Biochemist: The target is a MarR family transcriptional regulator from Alphaproteobacteria: MSDQAEKKPETATGADPASGSDLAQDEKYVLDDQIGYLLRKAYQRNAVLFSEKVQDLTPTQFAVMARLTELSSVSQNQLGRTVGLDVATTKGVIDRLLARGLVQTAPSPSDRRRQLISLTEEGWQFFMQKAQLGLEVSEDTLAPLTQSEKRNLLRILRKLQ

The starting minibinder is: MSQLEELKEMYRELRGAWRRYLRTGSAKDYARAQRLGKALYAAAQEYLAENGADSSDKVEASQ

This is the structural model for those sequences.
Amino acid sequence: MSDQAEKKPETATGADPASGSDLAQDEKYVLDDQIGYLLRKAYQRNAVLFSEKVQDLTPTQFAVMARLTELSSVSQNQLGRTVGLDVATTKGVIDRLLARGLVQTAPSPSDRRRQLISLTEEGWQFFMQKAQLGLEVSEDTLAPLTQSEKRNLLRILRKLQ
Amino acid sequence: MSQLEELKEMYRELRGAWRRYLRTGSAKDYARAQRLGKALYAAAQEYLAENGADSSDKVEASQ
Repeated sequence: MSDQAEKKPETATGADPASGSDLAQDEKYVLDDQIGYLLRKAYQRNAVLFSEKVQDLTPTQFAVMARLTELSSVSQNQLGRTVGLDVATTKGVIDRLLARGLVQTAPSPSDRRRQLISLTEEGWQFFMQKAQLGLEVSEDTLAPLTQSEKRNLLRILRKLQ
Repeated sequence: MSQLEELKEMYRELRGAWRRYLRTGSAKDYARAQRLGKALYAAAQEYLAENGADSSDKVEASQ
């Protein structure tokens, strides 16, 4: 049964529930317990905190710039992969950062048909002014958790990538 | 010569301080992370002023 989409109709009836068998008893679908909903709420918390603290950059723009501080110079495709964005979104973010003078392109020394992306000097300085705020947003997002829970959450989320 | 390289080094230290705080949770490590962040912000502001980039900065310029 790899993931034939129609499996639920029958597996839902067969594999479960030994119990009560109908949803009304043990449980109906409870949205508050669903992983997709919980992840969306956690993401919304982070996004709100980010927008309150970091002006002038979206979370995606911040992530791209942060990755560029680590990688120095990379192709657009590699940049997109390292921040988890599809090709079109990556291009849009880079175009916006280019228009603001925060990133620049140059031909790759090993293949001049390939463009490498890097931070401009202004981009480095601008990001450095925002860096602490971005780090604080991460801490603020996790603030309801114990330190052990923070570490475990990050470890677990990395497994889901 | 390279104030930018100095900023990069400060940023690396700042990231390490927050990573340590994530591990320890101690008030001392939190205070160090905050202090390094304040220092990086000030150094970045100083770099901007000395190199003539008069970007529109808004909110944090208020201190």

Structural biologist: Every structure and every effect on binding here is predicted by computation, not measured.

Biochemist: The first mutant has Ala27Lys and Ala39Lys, in the binder's second helix, where neither alanine keeps contact with the target. Is it a downgrade?

Structural biologist: No, the prediction is essentially a lateral move. Neither lysine finds a steady partner, which probably explains it. The starting design remains the incumbent.

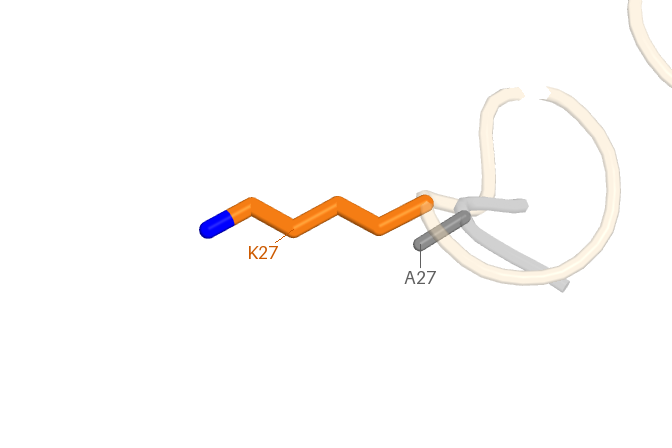
Ala27Lys, with the old side chain gray and the new orange; target residues, blue in close-ups, are too distant to appear here. The close-ups each come from a single predicted structure, whose polar contacts are dashed; the text goes by what most predictions agree on, which may be fewer bonds.

Biochemist: Binder Trp18, in the first helix, hydrogen-bonds to target Gln132 and lies against Leu135, Glu136 and Glu139. Tyr41, in the second, touches target Gln129. After Trp18His and Tyr41Phe, is binding more or less avid?

Structural biologist: Less avid, by prediction. Phe41 still reaches target Gln129, but His18 keeps only Leu135, and binder Leu22 loses target Arg151. The smaller ring probably covers too little surface, though neither swap is isolated.

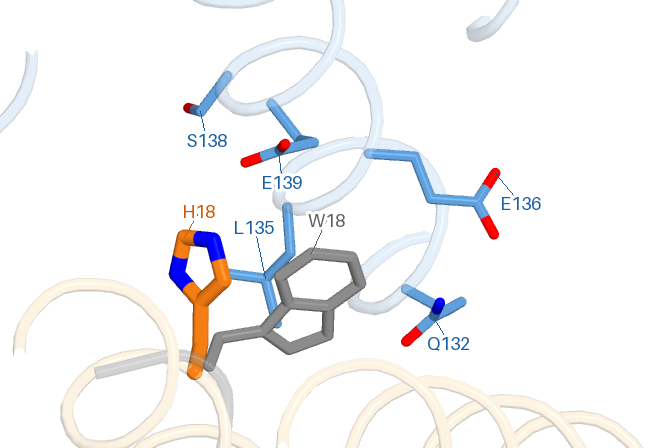
Trp18His with target Gln132, Leu135, Glu136 and Glu139.

Biochemist: First-helix Tyr11 rests on target Phe127, Met128 and Ala131, while second-helix Tyr47 hydrogen-bonds to target Glu121 and touches Gln125. Up, down or flat after Tyr11Trp and Tyr47His?

Structural biologist: Flat, as modelled, so neither is kept. Trp11 adds a hydrogen bond to target Thr69 and contact with Leu135, while His47 bonds to target Gln125 instead of Glu121. Both sites may tolerate other rings, or the effects may cancel.

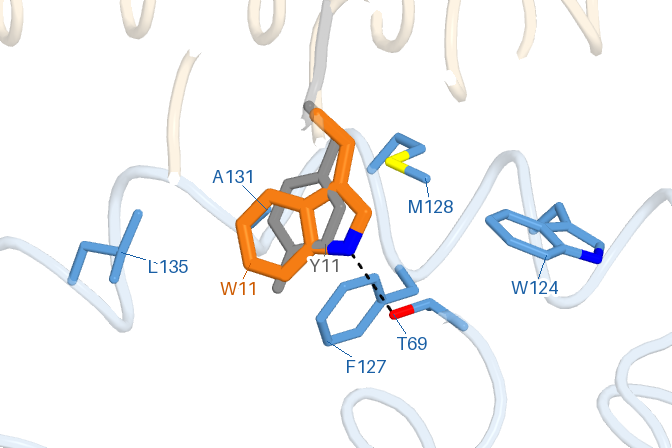
Tyr11Trp among target Thr69, Phe127, Met128, Ala131 and Leu135.

Biochemist: First-helix Tyr21 hydrogen-bonds to target Glu139 and has a backbone bond with Gln147, which the binder's loop residue Gly25 grazes. Do Tyr21Phe and Gly25Tyr make a weaker binder?

Structural biologist: Yes, far weaker in the prediction, with no reliable placement on the target. Phenylalanine lacks the hydroxyl that bonds to target Glu139, which may matter, but the loop swap could also contribute.

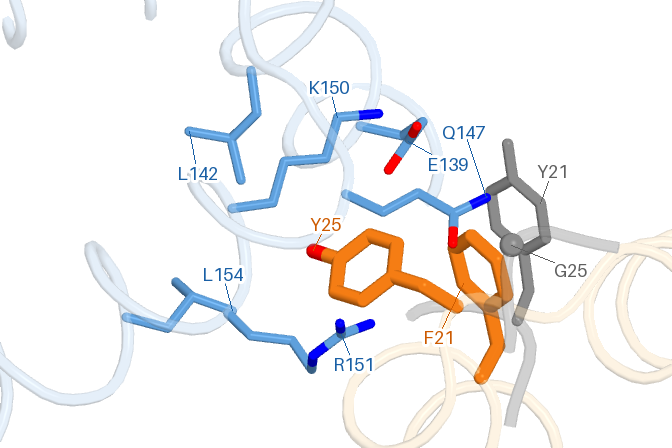
Gly25Tyr and Tyr21Phe near target Glu139, Gln147, Lys150 and Arg151.

Biochemist: Suppose that glycine changes through Gly25Ser, along with Gln34Arg, which replaces a second-helix residue hydrogen-bonded to target Glu136. What happens to binding?

Structural biologist: It is expected to weaken sharply. The complex is too uncertain to read contacts from, so the cause stays open.

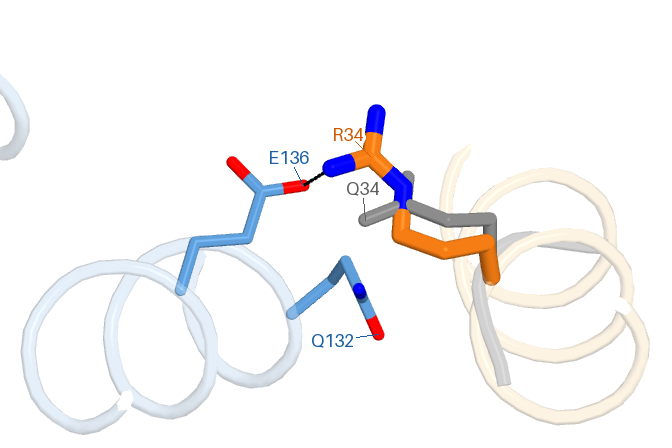
Gln34Arg beside target Gln132 and Glu136.

Biochemist: Trp18His again replaces the large ring over target Leu135, now with Ser55Ala at a loop position lacking any steady contact. Should that count as a downgrade?

Structural biologist: Yes, a predicted downgrade. His18 again retains only target Leu135, and Ala55 just brushes target Glu122. Two mutants sharing this swap and this loss suggest that the tryptophan's breadth matters.

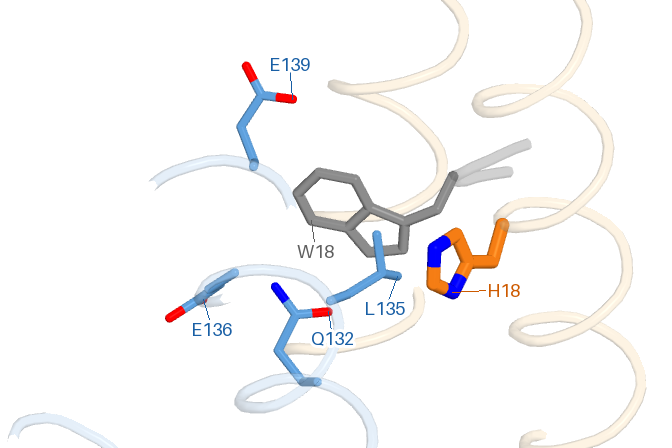
Trp18His against target Gln132, Leu135, Glu136 and Glu139.

Biochemist: In the first helix, Arg15 forms a salt bridge with target Glu70, and Arg23 a backbone hydrogen bond with target Arg151. Second-helix Gly37 skims target Gln132. More or less avid after Arg15Val, Arg23Tyr and Gly37Phe?

Structural biologist: Much less avid, the modelling suggests, and no trustworthy arrangement emerges. Valine suits helices poorly and phenylalanine might crowd the glycine's site, but both are guesses.

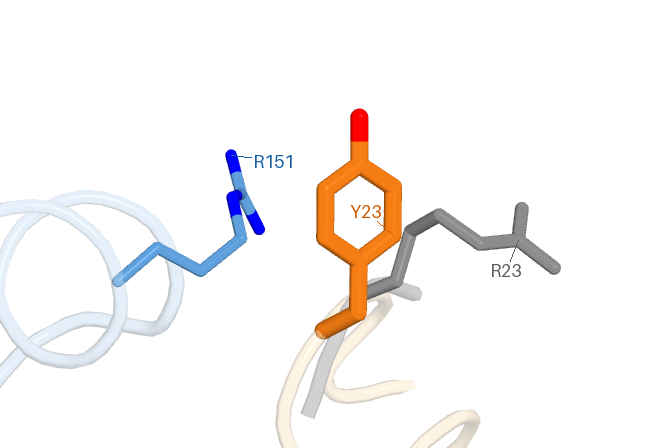
Arg23Tyr near target Arg151, with the mutant laid onto the earlier design's pose.

Biochemist: First-helix Leu7 lightly touches target Met128, while binder Thr24 and Gly25 graze target Gln147. Up, down or flat with Leu7Phe, Thr24Gln and Gly25Arg?

Structural biologist: Far down, as computed. Phe7 meets target Gln125, and Gln24 hardly reaches target Arg151. Arg25 forms a salt bridge with target Glu139 but also lies against Gln147, Lys150 and Arg151. Repulsion from that lysine, and the loss of two nearby backbone hydrogen bonds, may outweigh the bridge.

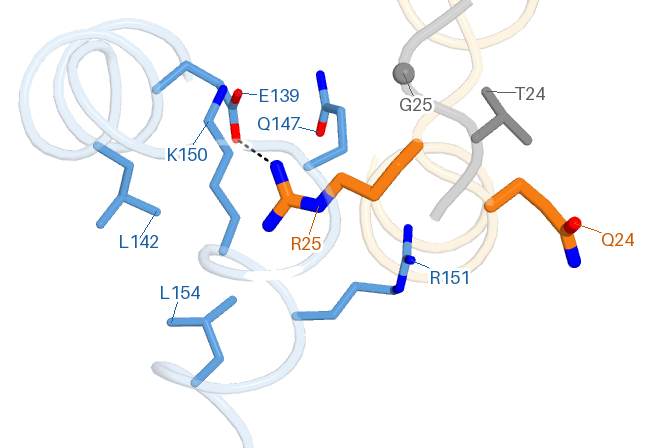
Gly25Arg and Thr24Gln with target Glu139, Gln147, Lys150 and Arg151.

Biochemist: Binder Leu7 and second-helix Leu40 both border target Met128, and Tyr21 has its bond to target Glu139. Is the binder weaker with Leu7Phe, Tyr21Met and Leu40Phe?

Structural biologist: Yes, it is predicted to be much weaker, without a dependable pose. Both mutants lacking Tyr21 fare badly, hinting that its hydroxyl matters, although each carries other swaps.

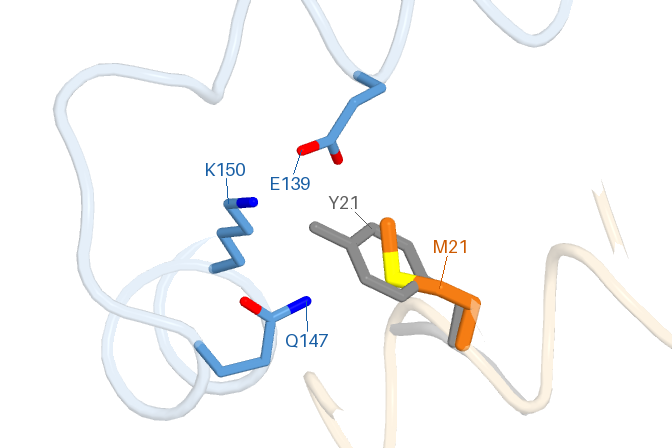
Tyr21Met near target Glu139, Gln147 and Lys150, with the mutant overlaid on the earlier design's pose.

Biochemist: In the second helix, Ala33 brushes target Gln132 and Leu48 leans on target Gln125. What would Ala33Val and Leu48Lys do to binding?

Structural biologist: It is predicted to improve, making this the incumbent. Val33 only skims target Leu135, and Lys48 keeps target Gln125. Elsewhere, binder Trp18 trades target Gln132 for Ser138, and binder Tyr30 gains target Glu139. The helices may settle differently, as the swapped residues' own contacts explain little.

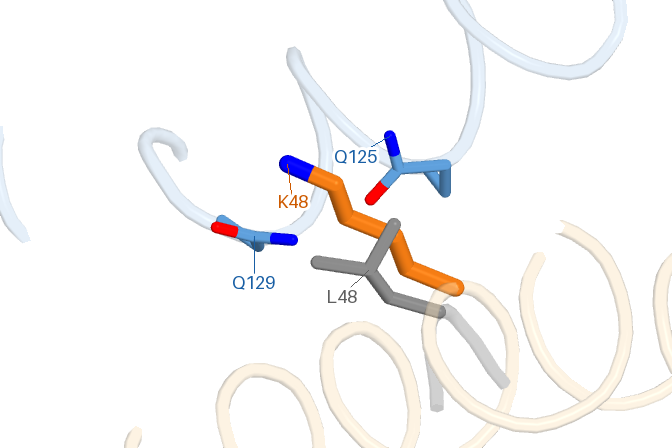
Leu48Lys beside target Gln125 and Gln129.

Biochemist: So second-helix Tyr30 now touches target Glu139, and Arg23 still has its backbone bond to target Arg151. Are Arg23Glu and Tyr30Arg a downgrade from this incumbent?

Structural biologist: No, a computed upgrade, and both carry forward. Arg30 adds a salt bridge with target Glu139, Glu23 preserves the backbone bond, and binder Leu22 gains contact with target Leu154. Both new charges complement their target neighbours, which may help, but neither swap can claim the gain alone.

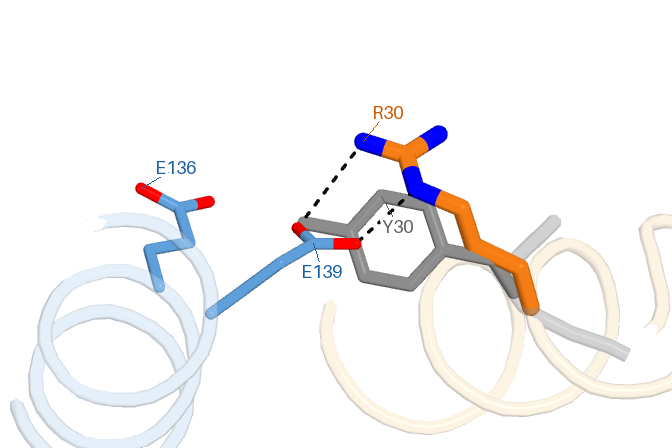
Tyr30Arg with target Glu136 and Glu139.

Biochemist: Binder Arg15 pairs with target Glu70, Gly25 scarcely reaches target Gln147, and second-helix Gln45 hydrogen-bonds to target Gln129. After Arg15Leu, Gly25Phe and Gln45Asp, does it bind more or less avidly?

Structural biologist: More avidly, by prediction, and this becomes the incumbent. Phe25 lies against target Gln147, Lys150 and Arg151, with a backbone hydrogen bond to Gln147. Asp45 keeps the bond to target Gln129, Leu15 has no steady partner, and binder Tyr11 gains a bond to target Thr69. The phenyl ring plausibly covers the hydrocarbon stretches of those long target side chains without bringing a positive charge, though three swaps share the result.

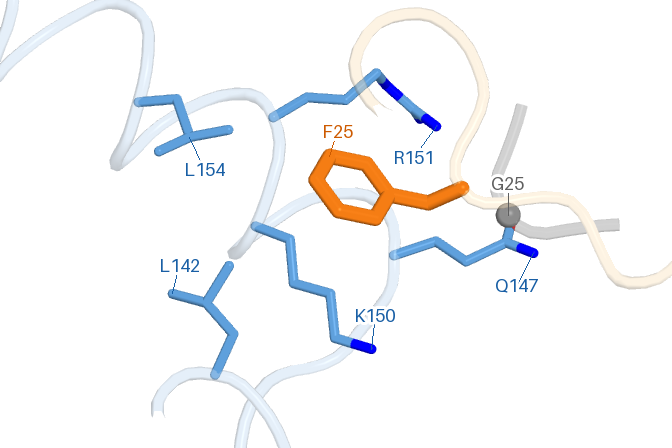
Gly25Phe among target Leu142, Gln147, Lys150, Arg151 and Leu154.

Biochemist: First-helix Leu14 sits on target Leu135, Thr24 grazes target Gln147 and Arg151, and Asp45 bonds to target Gln129. Up, down or flat after Leu14Arg, Thr24Glu and Asp45Leu?

Structural biologist: Steeply down in the prediction. Arg14 hydrogen-bonds to target Gln132 and the backbone of Ala131, Glu24 forms a salt bridge with target Arg151, and Leu45 touches target Gln129 without bonding. Putting a charge in a hydrophobic contact may cost more than the new bonds return, but the other swaps could share the blame.

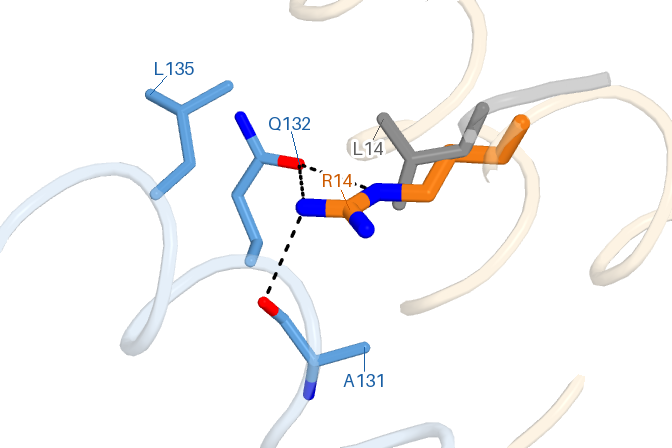
Leu14Arg beside target Ala131, Gln132 and Leu135.

Biochemist: Phe25Lys and Arg30Tyr replace the ring on target Gln147, Lys150 and Arg151 and the salt bridge to Glu139. Is that a weaker binder?

Structural biologist: Yes, far weaker as modelled. Lys25 holds only target Gln147, and Tyr30 merely brushes target Glu136. Lysine seems a poor match for an already positive patch, although this mutant alone cannot separate the two swaps.

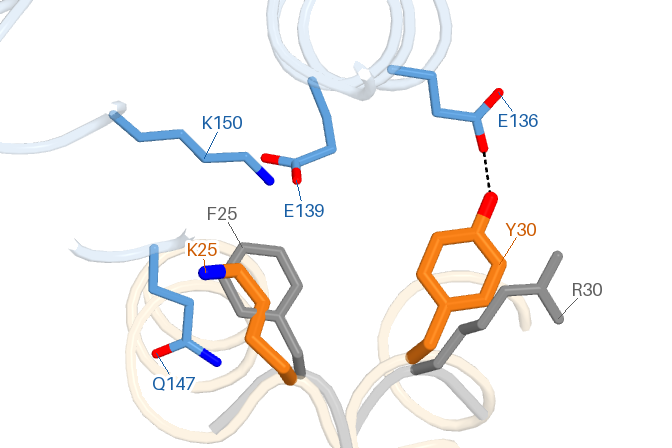
Phe25Lys and Arg30Tyr with target Glu136, Glu139, Gln147 and Lys150, the old binder laid onto the new pose.

Biochemist: Second-helix Ala44 nestles against target Met128 and Gln129, with a backbone bond to Gln125, which binder Lys48 also touches. Suppose Ala44Arg and Lys48Ala come in, and Phe25Ser removes the loop's ring. What happens?

Structural biologist: Binding is expected to weaken greatly, and no credible pose remains. Serine may be too small to replace the ring, and arginine too large for the alanine's place, but there are no contacts to check that against.

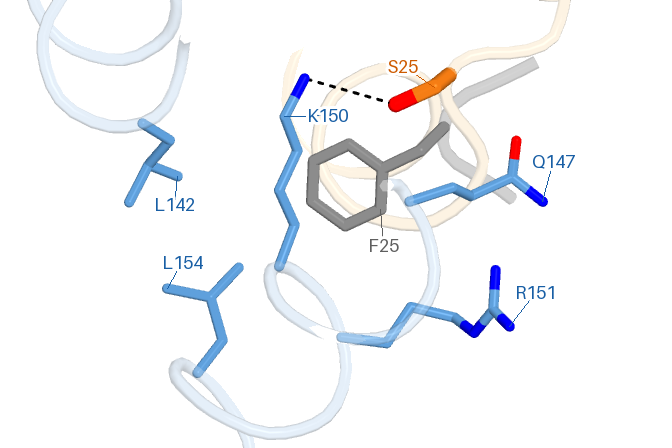
Phe25Ser near target Gln147, Lys150 and Arg151.

Biochemist: Arg30Tyr and Asp45Gln restore two starting residues, where the incumbent bonds to target Glu139 and Gln129 respectively. Is that a downgrade?

Structural biologist: No, predicted binding is about level, and the incumbent stays. Tyr30 rests on target Glu139, Gln45 hardly meets target Gln129, and binder Tyr21 gains a hydrogen bond to target Lys150. The salt bridge looks dispensable here, which points to Phe25Lys as the main trouble in the earlier mutant with Arg30Tyr.

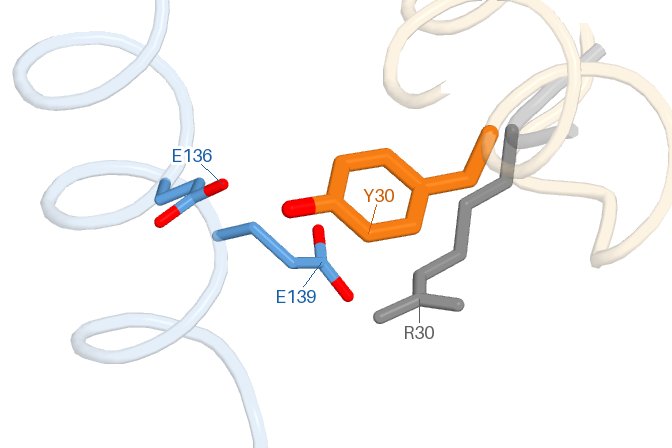
Arg30Tyr beside target Glu136 and Glu139.

Biochemist: Phe25Gly takes the ring off target Gln147, Lys150 and Arg151, and Gly37Asp changes a residue that skims target Gln132. More or less avid?

Structural biologist: Far less avid, according to the prediction. Gly25 only grazes target Gln147, Asp37 presses on target Gln132, and binder Tyr11 loses target Trp124. Lost ring packing is a likely contributor, though position 37 may also have little room for a side chain.

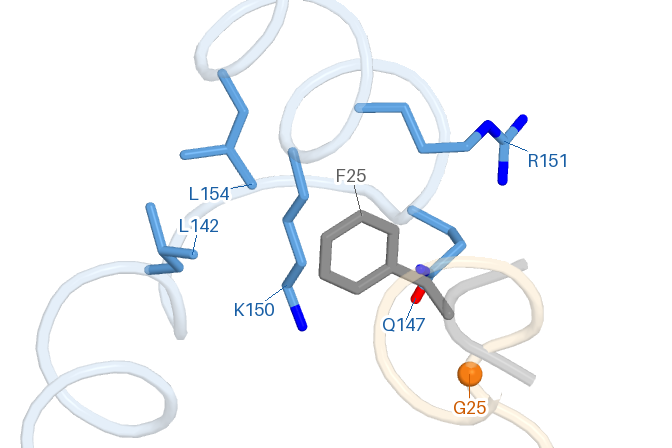
Phe25Gly with target Leu142, Gln147, Lys150, Arg151 and Leu154.

Biochemist: Binder Trp18 now lies on target Leu135 and Ser138, while loop Ser26 brushes target Gln147 and Gln34 brushes target Gln132. Up, down or flat after Trp18Leu, Ser26Tyr and Gln34Leu?

Structural biologist: Down a long way, as computed. Leu18 keeps target Leu135 but not Ser138, Tyr26 and Leu34 make only glancing contact, and binder Leu14 loses target Leu135. That fits a need for a large ring at position 18, without isolating it.

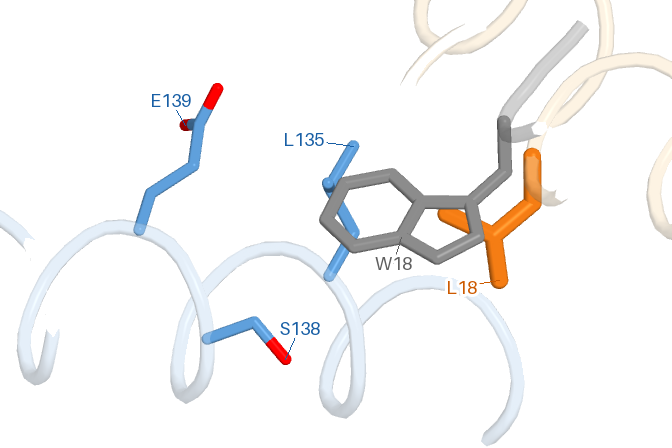
Trp18Leu against target Leu135, Ser138 and Glu139.

Biochemist: Which design is best overall?

Structural biologist: The incumbent carrying Arg15Leu, Arg23Glu, Gly25Phe, Tyr30Arg, Ala33Val, Gln45Asp and Leu48Lys. It is predicted to bind far better than the start, with a confidently modelled interface: MSQLEELKEMYRELLGAWRRYLETFSAKDRARVQRLGKALYAAADEYKAENGADSSDKVEASQ

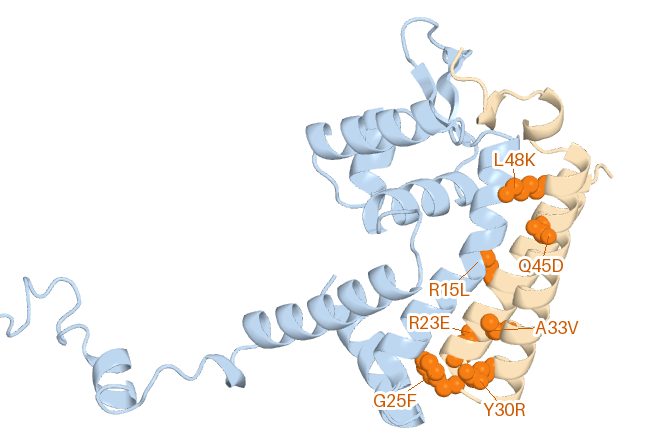
The final complex, with the target pale blue, the binder pale orange and side chains that differ from the start as orange spheres.

Biochemist: What does this target want from a binder?

Structural biologist: The predictions favor an aromatic and hydrophobic face on the first helix: tyrosine or perhaps tryptophan at 11 against target Phe127 and Ala131, Leu14 and Trp18 over target Leu135, and Tyr21 offering its hydroxyl to target Glu139. In the loop, they favor Phe25 across target Gln147, Lys150 and Arg151. The second helix sets Leu40 and a small Ala44 against target Met128, with polar groups at 45 and 47 for target Gln129 and Glu121. Binder position 30 accepts arginine or tyrosine against target Glu139, and the salt bridge from position 15 appears expendable.

They disfavor shrinking binder Trp18, replacing Tyr21 or Phe25, placing positive charge at 14 or 25, and possibly adding bulk at 37 or 44. These are inferences from swaps made in groups, but new salt bridges repeatedly fail to rescue a mutant, so preserving the broad packing looks the better priority.